# Fitting a nanobody to an anti-sigma factor antagonist

How do you cover an oily patch of protein without stranding the polar groups around it? That is the problem posed by this site on an anti-sigma factor antagonist from Streptomyces. Its helices and loops mix leucines and valines with charged side chains and backbone groups, which need new partners if a binder displaces their water.

The target sequence: MNDIPREDRPNHLSVEPRVVDGVLVVAVEGEIDHDVKDVLSQALLFDDRAPAPPRIVADLSGVSFMDSSGVNVFVTAHRRVSGAQGWLRIAGAQESVVRLLRLVGIDEIISCHATVQEALNA

The starting nanobody: QVQLVESGGGMVQPGGSLRLSCAASGFTFSDYFMSWVRRAPGKGPEWVSTIILDDGYANYADSVKGRFTISRDNAKNTLYLQMNSLKPEDTALYYCAAIDSSRYTAHWGQGTQVTVSS

Structure prediction before any mutation:
């Protein structure tokens, strides 16, 4: 009955995309660090050939920790979405994550909202 | 021991230019986001600029956009702020900050004074 703890770690991050009225809403759960940055980055991709500009809400309400790797992912996604005449918004970020975004000045370029619904209606 | 030492401040007339430097030691400089923050007398800190990506991509407060340019030299462990078209409202103590993302806080220098007056 006593299992030895696994040495390989499962993905600390899960992402669940859904589309709400033409907006991609990416629900993110877990911790955002270097080990999972590619998972997050891929979840924020969009089809450059699509006729409508990309519109993305990152729902961070389930994110308990984020470091510089996460900031780099969001900044890179913001540049790509803006270059395609779209937008990226953050919703539901917990106080510690909001504090990091403010320390680096990212809240000046990526709008942060208390809820997904507010981000959708912004 | 993390150390950040700002220099390059001084007195300048409106419309003038200054270049600030921040010498860093005690940490792996290239791993950190680096920012400039300023504090005018009797006021709280105001974020000025952060250099974000390795290619030099940076963001600026609206009040300084187009006038200030942030840059870094990772080989010299030095952060810079080129300030052009200075205005009296730019008068402040300017701090270099290294962002400690794991603790959600920043390491600060002692600041360098910029005074813009005629």
């Amino acid at each position: 009955m006593n299992d030895i703890p696994r040495e390989d770690r499962p993905n600390h991050l899960s992402v669940e995309p859904r589309v709400v009225d033409g907006v991609l809403v990416v629900a993110v759960e877990g911790e955002i660090d270097h080990d999972v940055k590619d998972v997050l980055s891929q979840a924020l991709l969009f089809d450059d050939r699509a006729p409508a500009p990309p519109r993305i809400v990152a729902d961070l309400s389930g994110v308990s920790f984020m470091d510089s790797s996460g900031v780099n992912v969001f900044v890179t996604a913001h540049r790509r979405v803006s270059g395609a005449q779209g937008w990226l918004r953050i919703a539901g970020a917990q106080e510690s994550v909001v504090r990091l975004l403010r320390l680096v000045g990212i809240d000046e370029i990526i709008s942060c909202h208390a809820t997904v619904q507010e981000a959708l209606n912004a | 021991q993390v150390q950040l030492v700002e220099s390059g401040g001084g007195m300048v007339q409106p419309g003038g230019s200054l270049r600030l430097s921040c010498a860093a030691s005690g940490f792996t400089f290239s791993d950190y986001f680096m920012s400039w923050v300023r504090r005018a007398p009797g006021k709280g800190p105001e974020w000025v600029s952060t250099i974000i990506l390795d290619d030099g991509y940076a963001n600026y407060a609206d009040s300084v956009k187009g006038r200030f340019t942030i840059s870094r030299d990772n080989a010299k462990n030095t952060l810079y702020l080129q300030m052009n078209s200075l205005k009296p409202e730019d008068t402040a103590l300017y701090y270099c900050a290294a962002i400690d993302s794991s603790r959600y806080t920043a390491h600060w220098g002692q600041g360098t004074q910029v005074t813009v007056s005629s």

Every structure and binding effect here comes from computation, with designs judged by an interface score instead of an experiment. Each design mutates the parent sequence, meaning the best nanobody so far. Mutated residues always belong to the nanobody, whose binding loops are CDR1, CDR2 and CDR3. Numbering runs sequentially along each chain, without an antibody scheme.

## 1. Leu53 to Gly, Ala58 to Thr, Thr105 to Ser

Leu53 in CDR2 rests against the target's Asn72, Val75 and Arg79. Ala58 has no steady partner, and Thr105 in CDR3 grazes target Leu103. The design ranks worse than the start. No reliable binding pose emerges, though removing leucine's side chain plausibly costs packing against the helix.

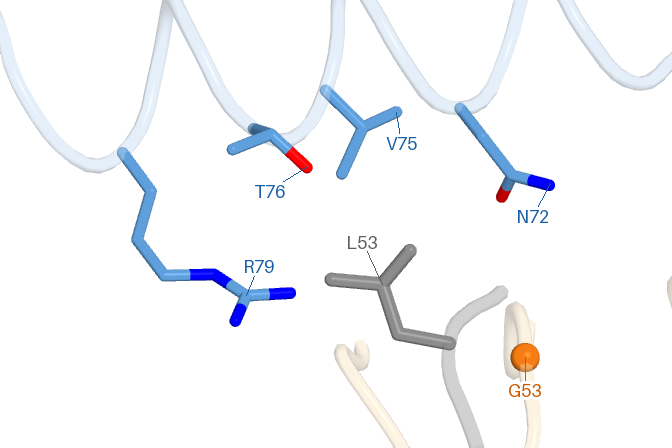
Leu53 to Gly, with the old side chain in gray, the new residue in orange, and target Asn72, Val75 and Arg79 in blue. Here and below, any dashes link polar atoms that lie close in one sampled model; the text counts only contacts that most of the models share.

## 2. Ile52 to Ser, Leu53 to Gly, Asp55 to Thr

Within CDR2, Ile52 touches target Val75 and Ile106, Leu53 lies along the helix, and Asp55 forms a salt bridge with target Arg79. Computed binding goes down. The new contacts are uncertain, but giving up hydrophobic bulk and a charge pair together may leave this loop little to hold with.

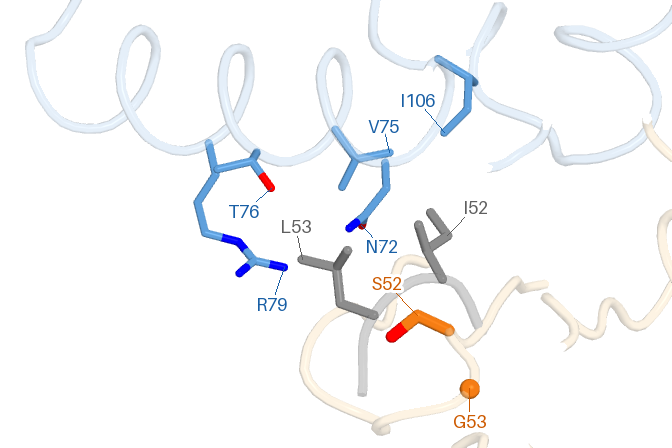
Ile52 to Ser and Leu53 to Gly near target Val75, Arg79 and Ile106.

## 3. Leu53 to Val, Ser101 to Leu, Ser102 to Lys

Leu53's helix contact is altered along with two CDR3 serines. Ser101 meets target Asp67, Ser68 and Leu100, hydrogen bonding to the Ser68 backbone, while Ser102 brushes target Phe65. This variant scores below the parent sequence and cannot be placed confidently. Leucine lacks serine's hydroxyl, one of several possible costs.

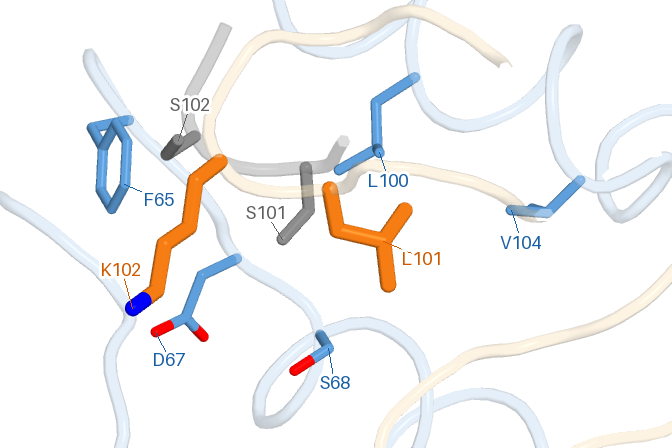
Ser101 to Leu and Ser102 to Lys beside target Phe65, Asp67 and Ser68.

## 4. Phe33 to Tyr, Leu53 to Tyr, Tyr104 to Asp

Phe33 in CDR1 covers target Ser68, Val71, Asn72 and Val104, sharing Asn72 with Leu53. Tyr104 in CDR3 contacts target Phe65, Ser96 and Leu100 and hydrogen bonds to the Met66 backbone. Predicted affinity decreases. With no dependable pose, one can only suspect that the added polarity suits these partly oily surfaces poorly.

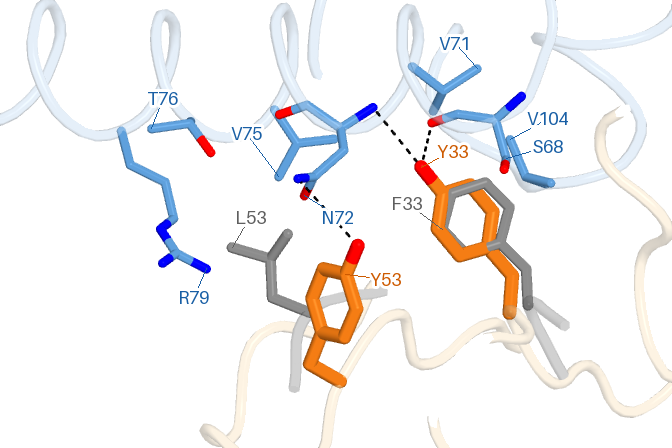
Phe33 to Tyr and Leu53 to Tyr with target Val71, Asn72 and Val75.

## 5. Leu53 to Gly, Ile99 to Phe

Leu53 leans on one target helix, while Ile99 in CDR3 sits against Leu103 and Val104 on another. The pair of mutations is inferior by the score. The pose is unresolved, so a poorly fitting ring and the missing leucine both remain possible causes.

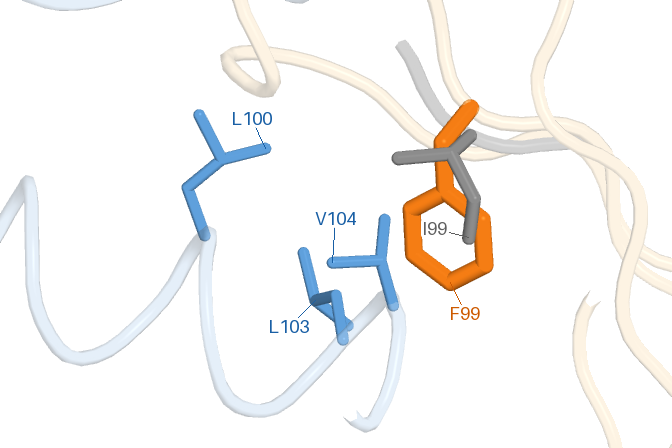
Ile99 to Phe, laid onto the earlier design's pose, near target Leu103 and Val104.

## 6. Phe33 to Leu, Ile52 to Ser, Tyr57 to Trp

Phe33 spans target Ser68, Val71, Asn72 and Val104. In CDR2, Ile52 meets target Val75 and Ile106, and Tyr57 lies on Val75 and Arg79. Computed binding goes up, and this becomes the parent sequence.

Trp57 keeps tyrosine's partners, adds target Val71 and Asn72, and hydrogen bonds to the latter. Leu33 retains target Ser68 and Val71, Ser52 only skims Asn72, and the nanobody's Asp55 loses its salt bridge. The larger ring may outweigh those losses, perhaps using room left by its smaller neighbors.

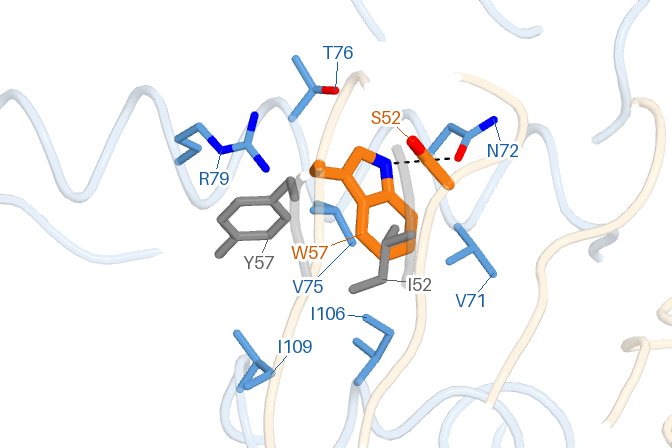
Tyr57 to Trp and Ile52 to Ser with target Val71, Asn72, Val75 and Arg79.

## 7. Gly56 to Arg, Ser102 to Thr, Tyr104 to Phe

Gly56's backbone hydrogen bonds to target Arg79, and Ser102 grazes Phe65. Tyr104 touches target Phe65, Ser96, Arg99 and Leu100 and bonds to the Met66 backbone. The result ranks far worse, with no trustworthy pose. A positive charge near Arg79 and the loss of tyrosine's hydroxyl could each contribute.

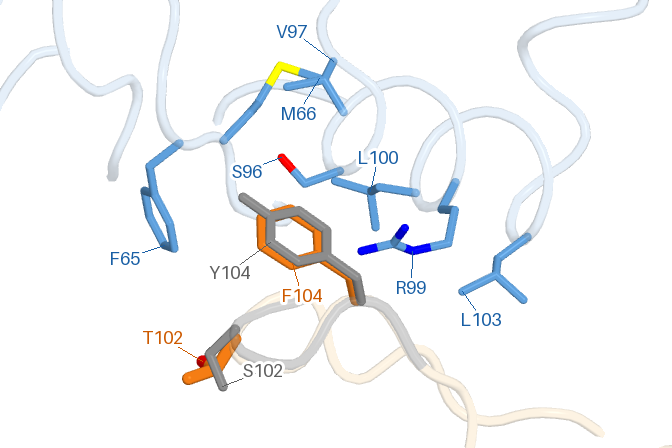
Tyr104 to Phe and Ser102 to Thr near target Phe65, Met66 and Leu100.

## 8. Trp57 to Gln, Ser101 to Trp, Ala106 to Phe

Trp57 covers target Val71, Asn72, Val75 and Arg79. Ser101 meets target Asp67, Leu100 and the Ser68 backbone, while Ala106 just reaches Leu103. Predicted affinity decreases sharply. The geometry is uncertain, but CDR2 loses a broad ring while CDR3 gains two that may crowd it.

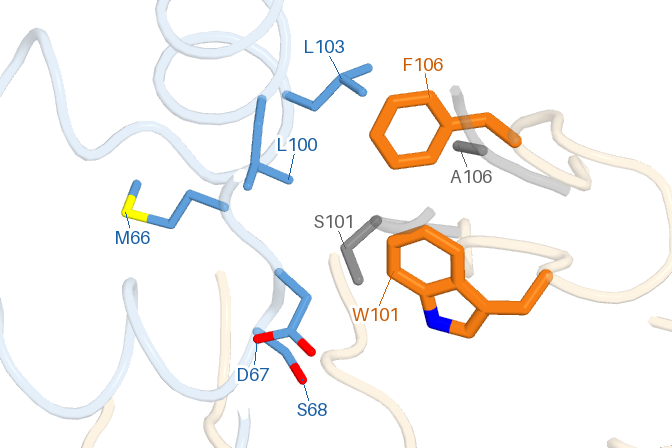
Ser101 to Trp and Ala106 to Phe, overlaid on the earlier design's pose, with target Asp67, Leu100 and Leu103.

## 9. Thr50 to His, Gly56 to Ala, Ala58 to Ser

Thr50 in CDR2 nestles against target Val104 and hydrogen bonds to its backbone. Gly56 bonds to target Arg79, which Ala58 lightly touches. This design scores far below the parent sequence. No clear pose results; histidine may be too large to reproduce threonine's close fit.

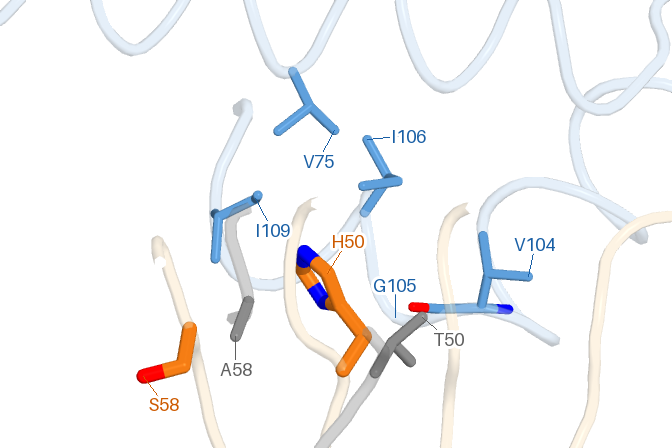
Thr50 to His and Ala58 to Ser beside target Val104, Gly105 and Ile109.

## 10. Leu53 to Gly, Trp57 to Tyr, Ser102 to Lys

Leu53 now only brushes target Asn72, Trp57's hydrogen bond partner, and Ser102 skims target Phe65. Computed binding goes down steeply. The contacts cannot be assigned, but tyrosine may cover too little of the helix now that nanobody positions 33 and 52 are smaller.

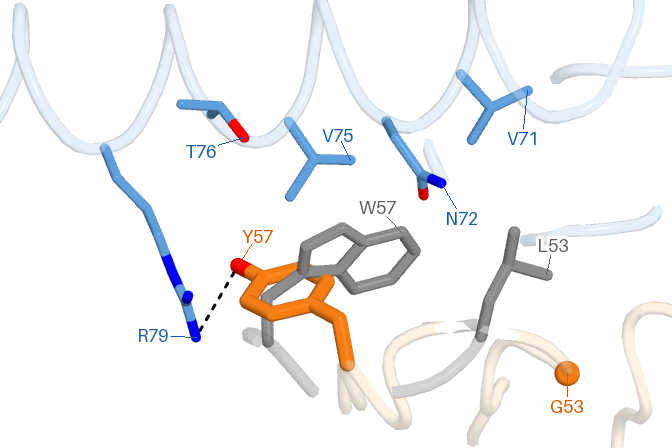
Trp57 to Tyr and Leu53 to Gly near target Asn72, Val75 and Arg79.

## 11. Trp57 to Lys, Thr105 to Ser

Trp57 stretches along the target helix from Val71 to Arg79, whereas Thr105 hardly reaches target Leu103. By the score, the variant is far inferior. Its pose is unreliable, but lysine is the likelier culprit, replacing a flat ring with a positive charge near Arg79.

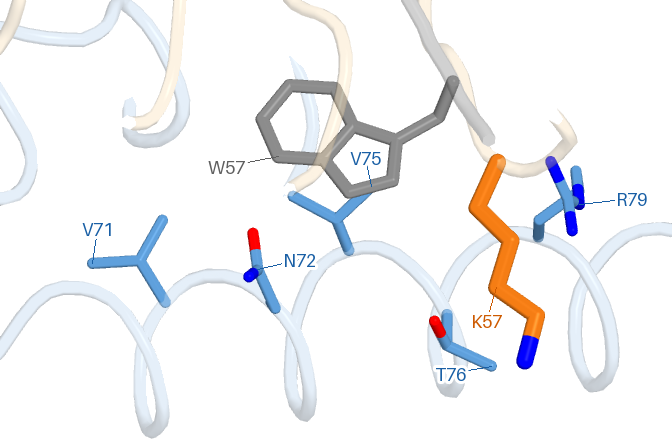
Trp57 to Lys with target Val71, Val75 and Arg79.

## 12. Gly56 to Trp, Trp57 to Gln

Both original residues engage target Arg79, Gly56 through its backbone and Trp57 through packing. The design ranks worse. It has no convincing pose, and a tryptophan one position earlier apparently cannot stand in for the one removed.

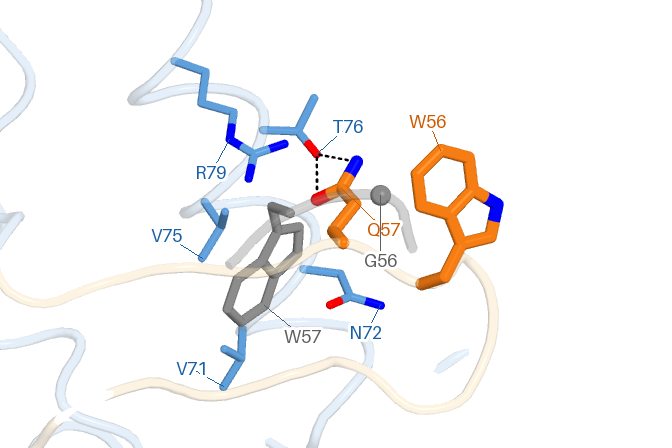
Gly56 to Trp and Trp57 to Gln beside target Asn72, Val75 and Arg79.

## 13. Trp57 to Met, Thr105 to Trp

Trp57 supplies helix packing and a hydrogen bond to target Asn72, while Thr105 sits at the edge of target Leu103. Predicted affinity decreases greatly, and the placement is uncertain. Hydrophobicity alone may not suffice at position 57, although the bulky Trp105 could also be responsible.

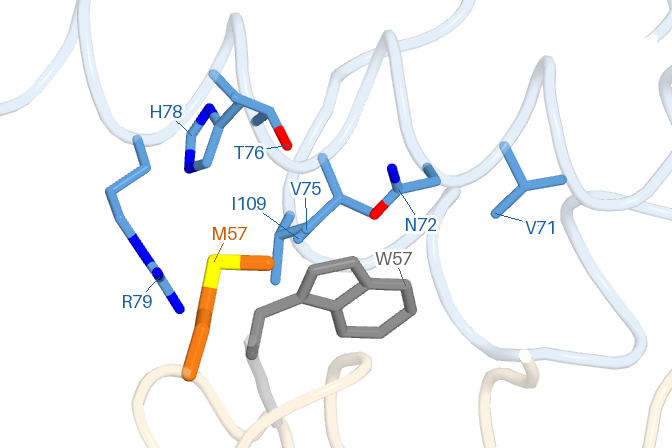
Trp57 to Met near target Val71, Asn72, Val75 and Arg79.

## 14. Asp100 to Ala, Thr105 to Phe, Ala106 to Gly

In CDR3, Asp100 has no steady partner, and Thr105 and Ala106 both graze target Leu103. The design scores above the parent sequence and replaces it.

The pose shifts. Phe105 settles on target Arg99 and Leu100, Ala100 makes a backbone-to-backbone hydrogen bond with target Ser68, and Gly106 has no lasting contact. Among other changes, Trp57 gains target Ile106 but loses Val71 and its bond to Asn72. Better seating of CDR3 probably explains the gain, though no single mutation can claim it.

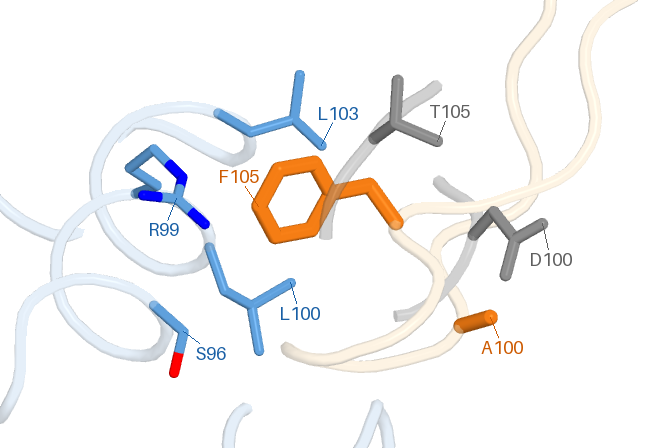
Thr105 to Phe and Asp100 to Ala with target Arg99, Leu100 and Leu103.

## 15. Asp54 to Gly, Ser101 to Asp

Asp54 in CDR2 makes no consistent contact, while Ser101 now lies against target Phe65 and Asp67. Predicted affinity increases, and both mutations carry forward.

Gly54 is equally unengaged and Asp101 keeps the same partners, so local contacts do not explain the result. Elsewhere, the nanobody's Ser35 gains a hydrogen bond to the backbone of target Leu103, and Trp57 recovers target Val71 and the Asn72 bond while releasing Ile106. The benefit may be indirect.

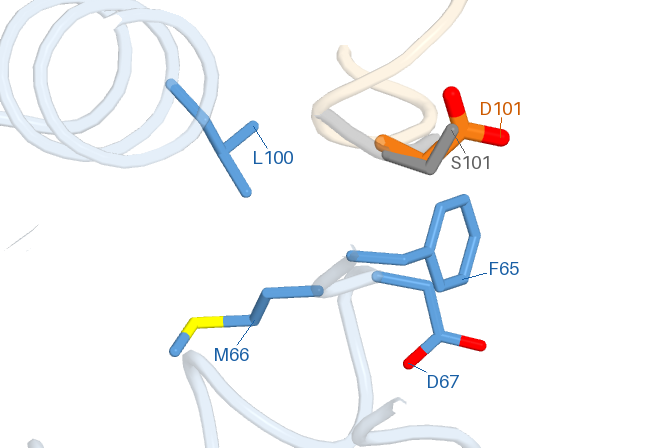
Ser101 to Asp beside target Phe65, Met66 and Asp67.

## 16. Leu33 to Ile, Ile99 to Asp, Phe105 to Pro

Leu33 touches target Ser68 and Val71, Ile99 covers target Leu103 and Val104, and Phe105 spans target Ser96, Arg99, Leu100 and Leu103. The combination ranks far worse. Ile33 meets target Val71 and Asn72, but Asp99 finds no steady partner and Pro105 merely skims Leu103. Uncovering the hydrophobic patch is the likely cost.

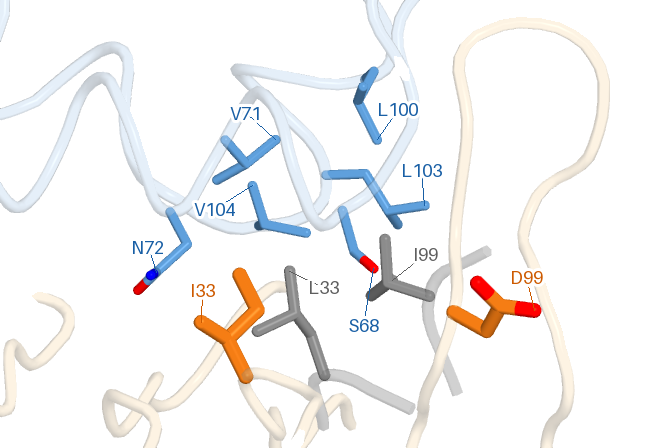
Leu33 to Ile and Ile99 to Asp with target Val71, Leu103 and Val104.

## 17. Leu53 to Gly, Ile99 to Phe, Asp101 to Ser

Leu53 now lacks a stable contact, Ile99 rests on target Leu103 and Val104, and Asp101 meets target Phe65 and Asp67. Computed binding goes down markedly.

In a shifted pose, Phe99 only brushes target Ser68, while Ser101 keeps aspartate's partners. Gly53's backbone bonds to target Asn72, and Asp55 regains its salt bridge with target Arg79. These polar gains apparently cannot repay the lost packing.

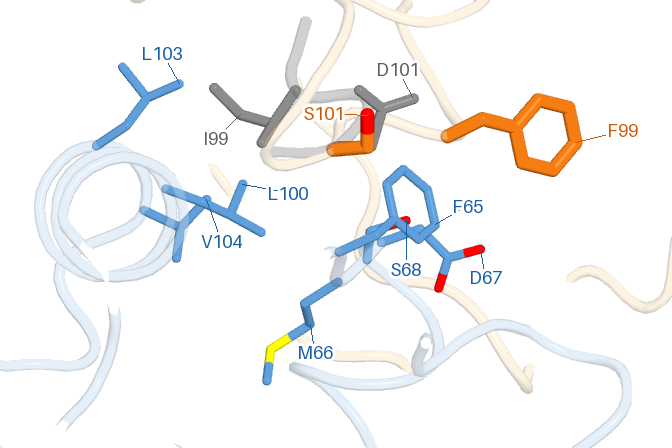
Asp101 to Ser and Ile99 to Phe near target Phe65, Asp67, Ser68 and Leu103.

## 18. Trp57 to Glu, Ala58 to Tyr

Trp57 lies over target Val71, Val75 and Arg79 and bonds to Asn72; Ala58's backbone bonds to Arg79. The variant scores far below the parent sequence. Tyr58 preserves that backbone bond, and Glu57 forms a salt bridge with Arg79 but abandons the rest of the helix. Charge pairing seems a poor substitute for the ring's coverage.

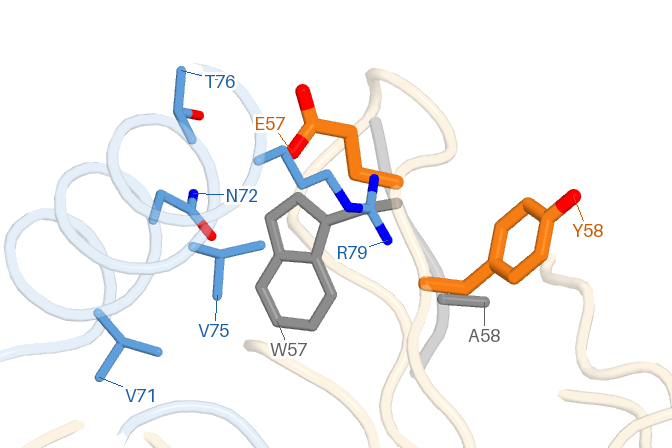
Trp57 to Glu and Ala58 to Tyr with target Val71, Asn72, Val75 and Arg79.

## 19. Thr50 to Ile, Arg103 to Lys, Phe105 to Glu

Thr50 bonds to the backbone of target Val104. Arg103 in CDR3 forms a salt bridge with target Glu31 and leans on Phe65, while Phe105 covers the helix around target Leu100. The design is far inferior by the score.

Ile50 and Lys103 retain their packing but lose the hydrogen bond and salt bridge, respectively. Glu105 trades broad coverage for a salt bridge with target Arg99. Any of these losses could matter.

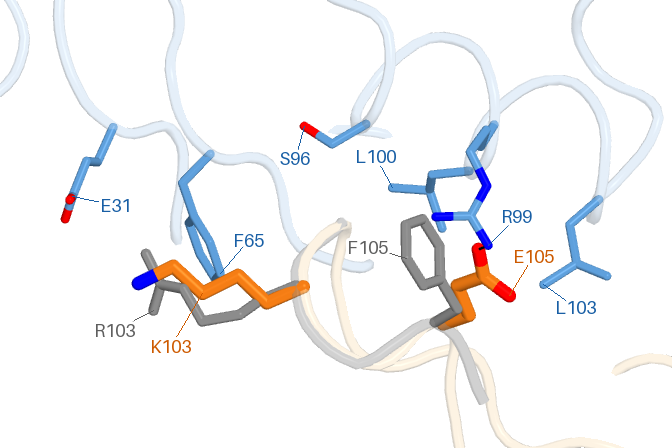
Phe105 to Glu and Arg103 to Lys near target Glu31, Phe65, Arg99 and Leu100.

## What this target wants from a binder

Design 15 is the best overall, ranking far better than the start, with a confidently predicted interface. It carries Phe33 to Leu, Ile52 to Ser, Asp54 to Gly, Tyr57 to Trp, Asp100 to Ala, Ser101 to Asp, Thr105 to Phe and Ala106 to Gly.

Its sequence: QVQLVESGGGMVQPGGSLRLSCAASGFTFSDYLMSWVRRAPGKGPEWVSTISLGDGWANYADSVKGRFTISRDNAKNTLYLQMNSLKPEDTALYYCAAIADSRYFGHWGQGTQVTVSS

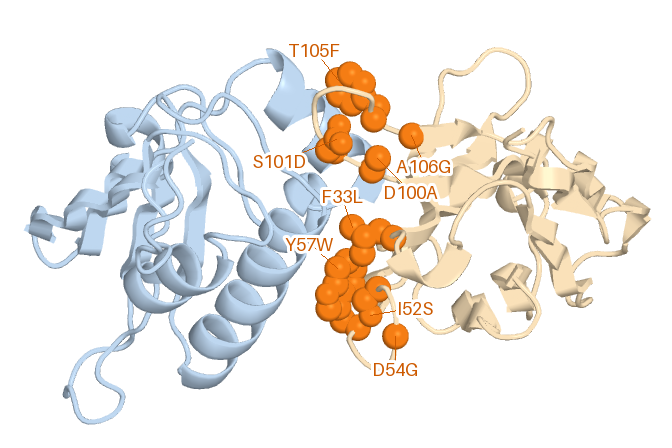
The whole final complex, with the target pale blue, the nanobody pale orange, and side chains that differ from the start as orange spheres.

Because mutations always came in groups, preferences at single positions are inferences. The predictions favor an aromatic ring on each of two target helices: Trp57 over Val71, Val75 and Arg79, with a hydrogen bond to Asn72, and Phe105 over Ser96, Arg99, Leu100 and Leu103. They also favor aliphatic side chains, with Leu33 against target Val71 and Ile99 against target Leu103 and Val104. The nanobody's framework residues Trp47 and Trp108 extend this cover.

Polar contacts in the best model often address the target's backbone. The small hydroxyl-bearing Ser35 and Thr50 bond to target Leu103 and Val104, while Ala100 and Ser102 pair with target Ser68 and Met66. Asp101 and Arg103 both lie against target Phe65, with the arginine also reaching Glu31.

The predictions disfavor replacing Trp57, putting a ring or an acid at nanobody position 99, and adding bulk at positions 50, 56 or 101 in the combinations tried, apart from the small step to Asp101. Above all, they favor keeping broad, well-fitted hydrophobic contact over trading it for a salt bridge.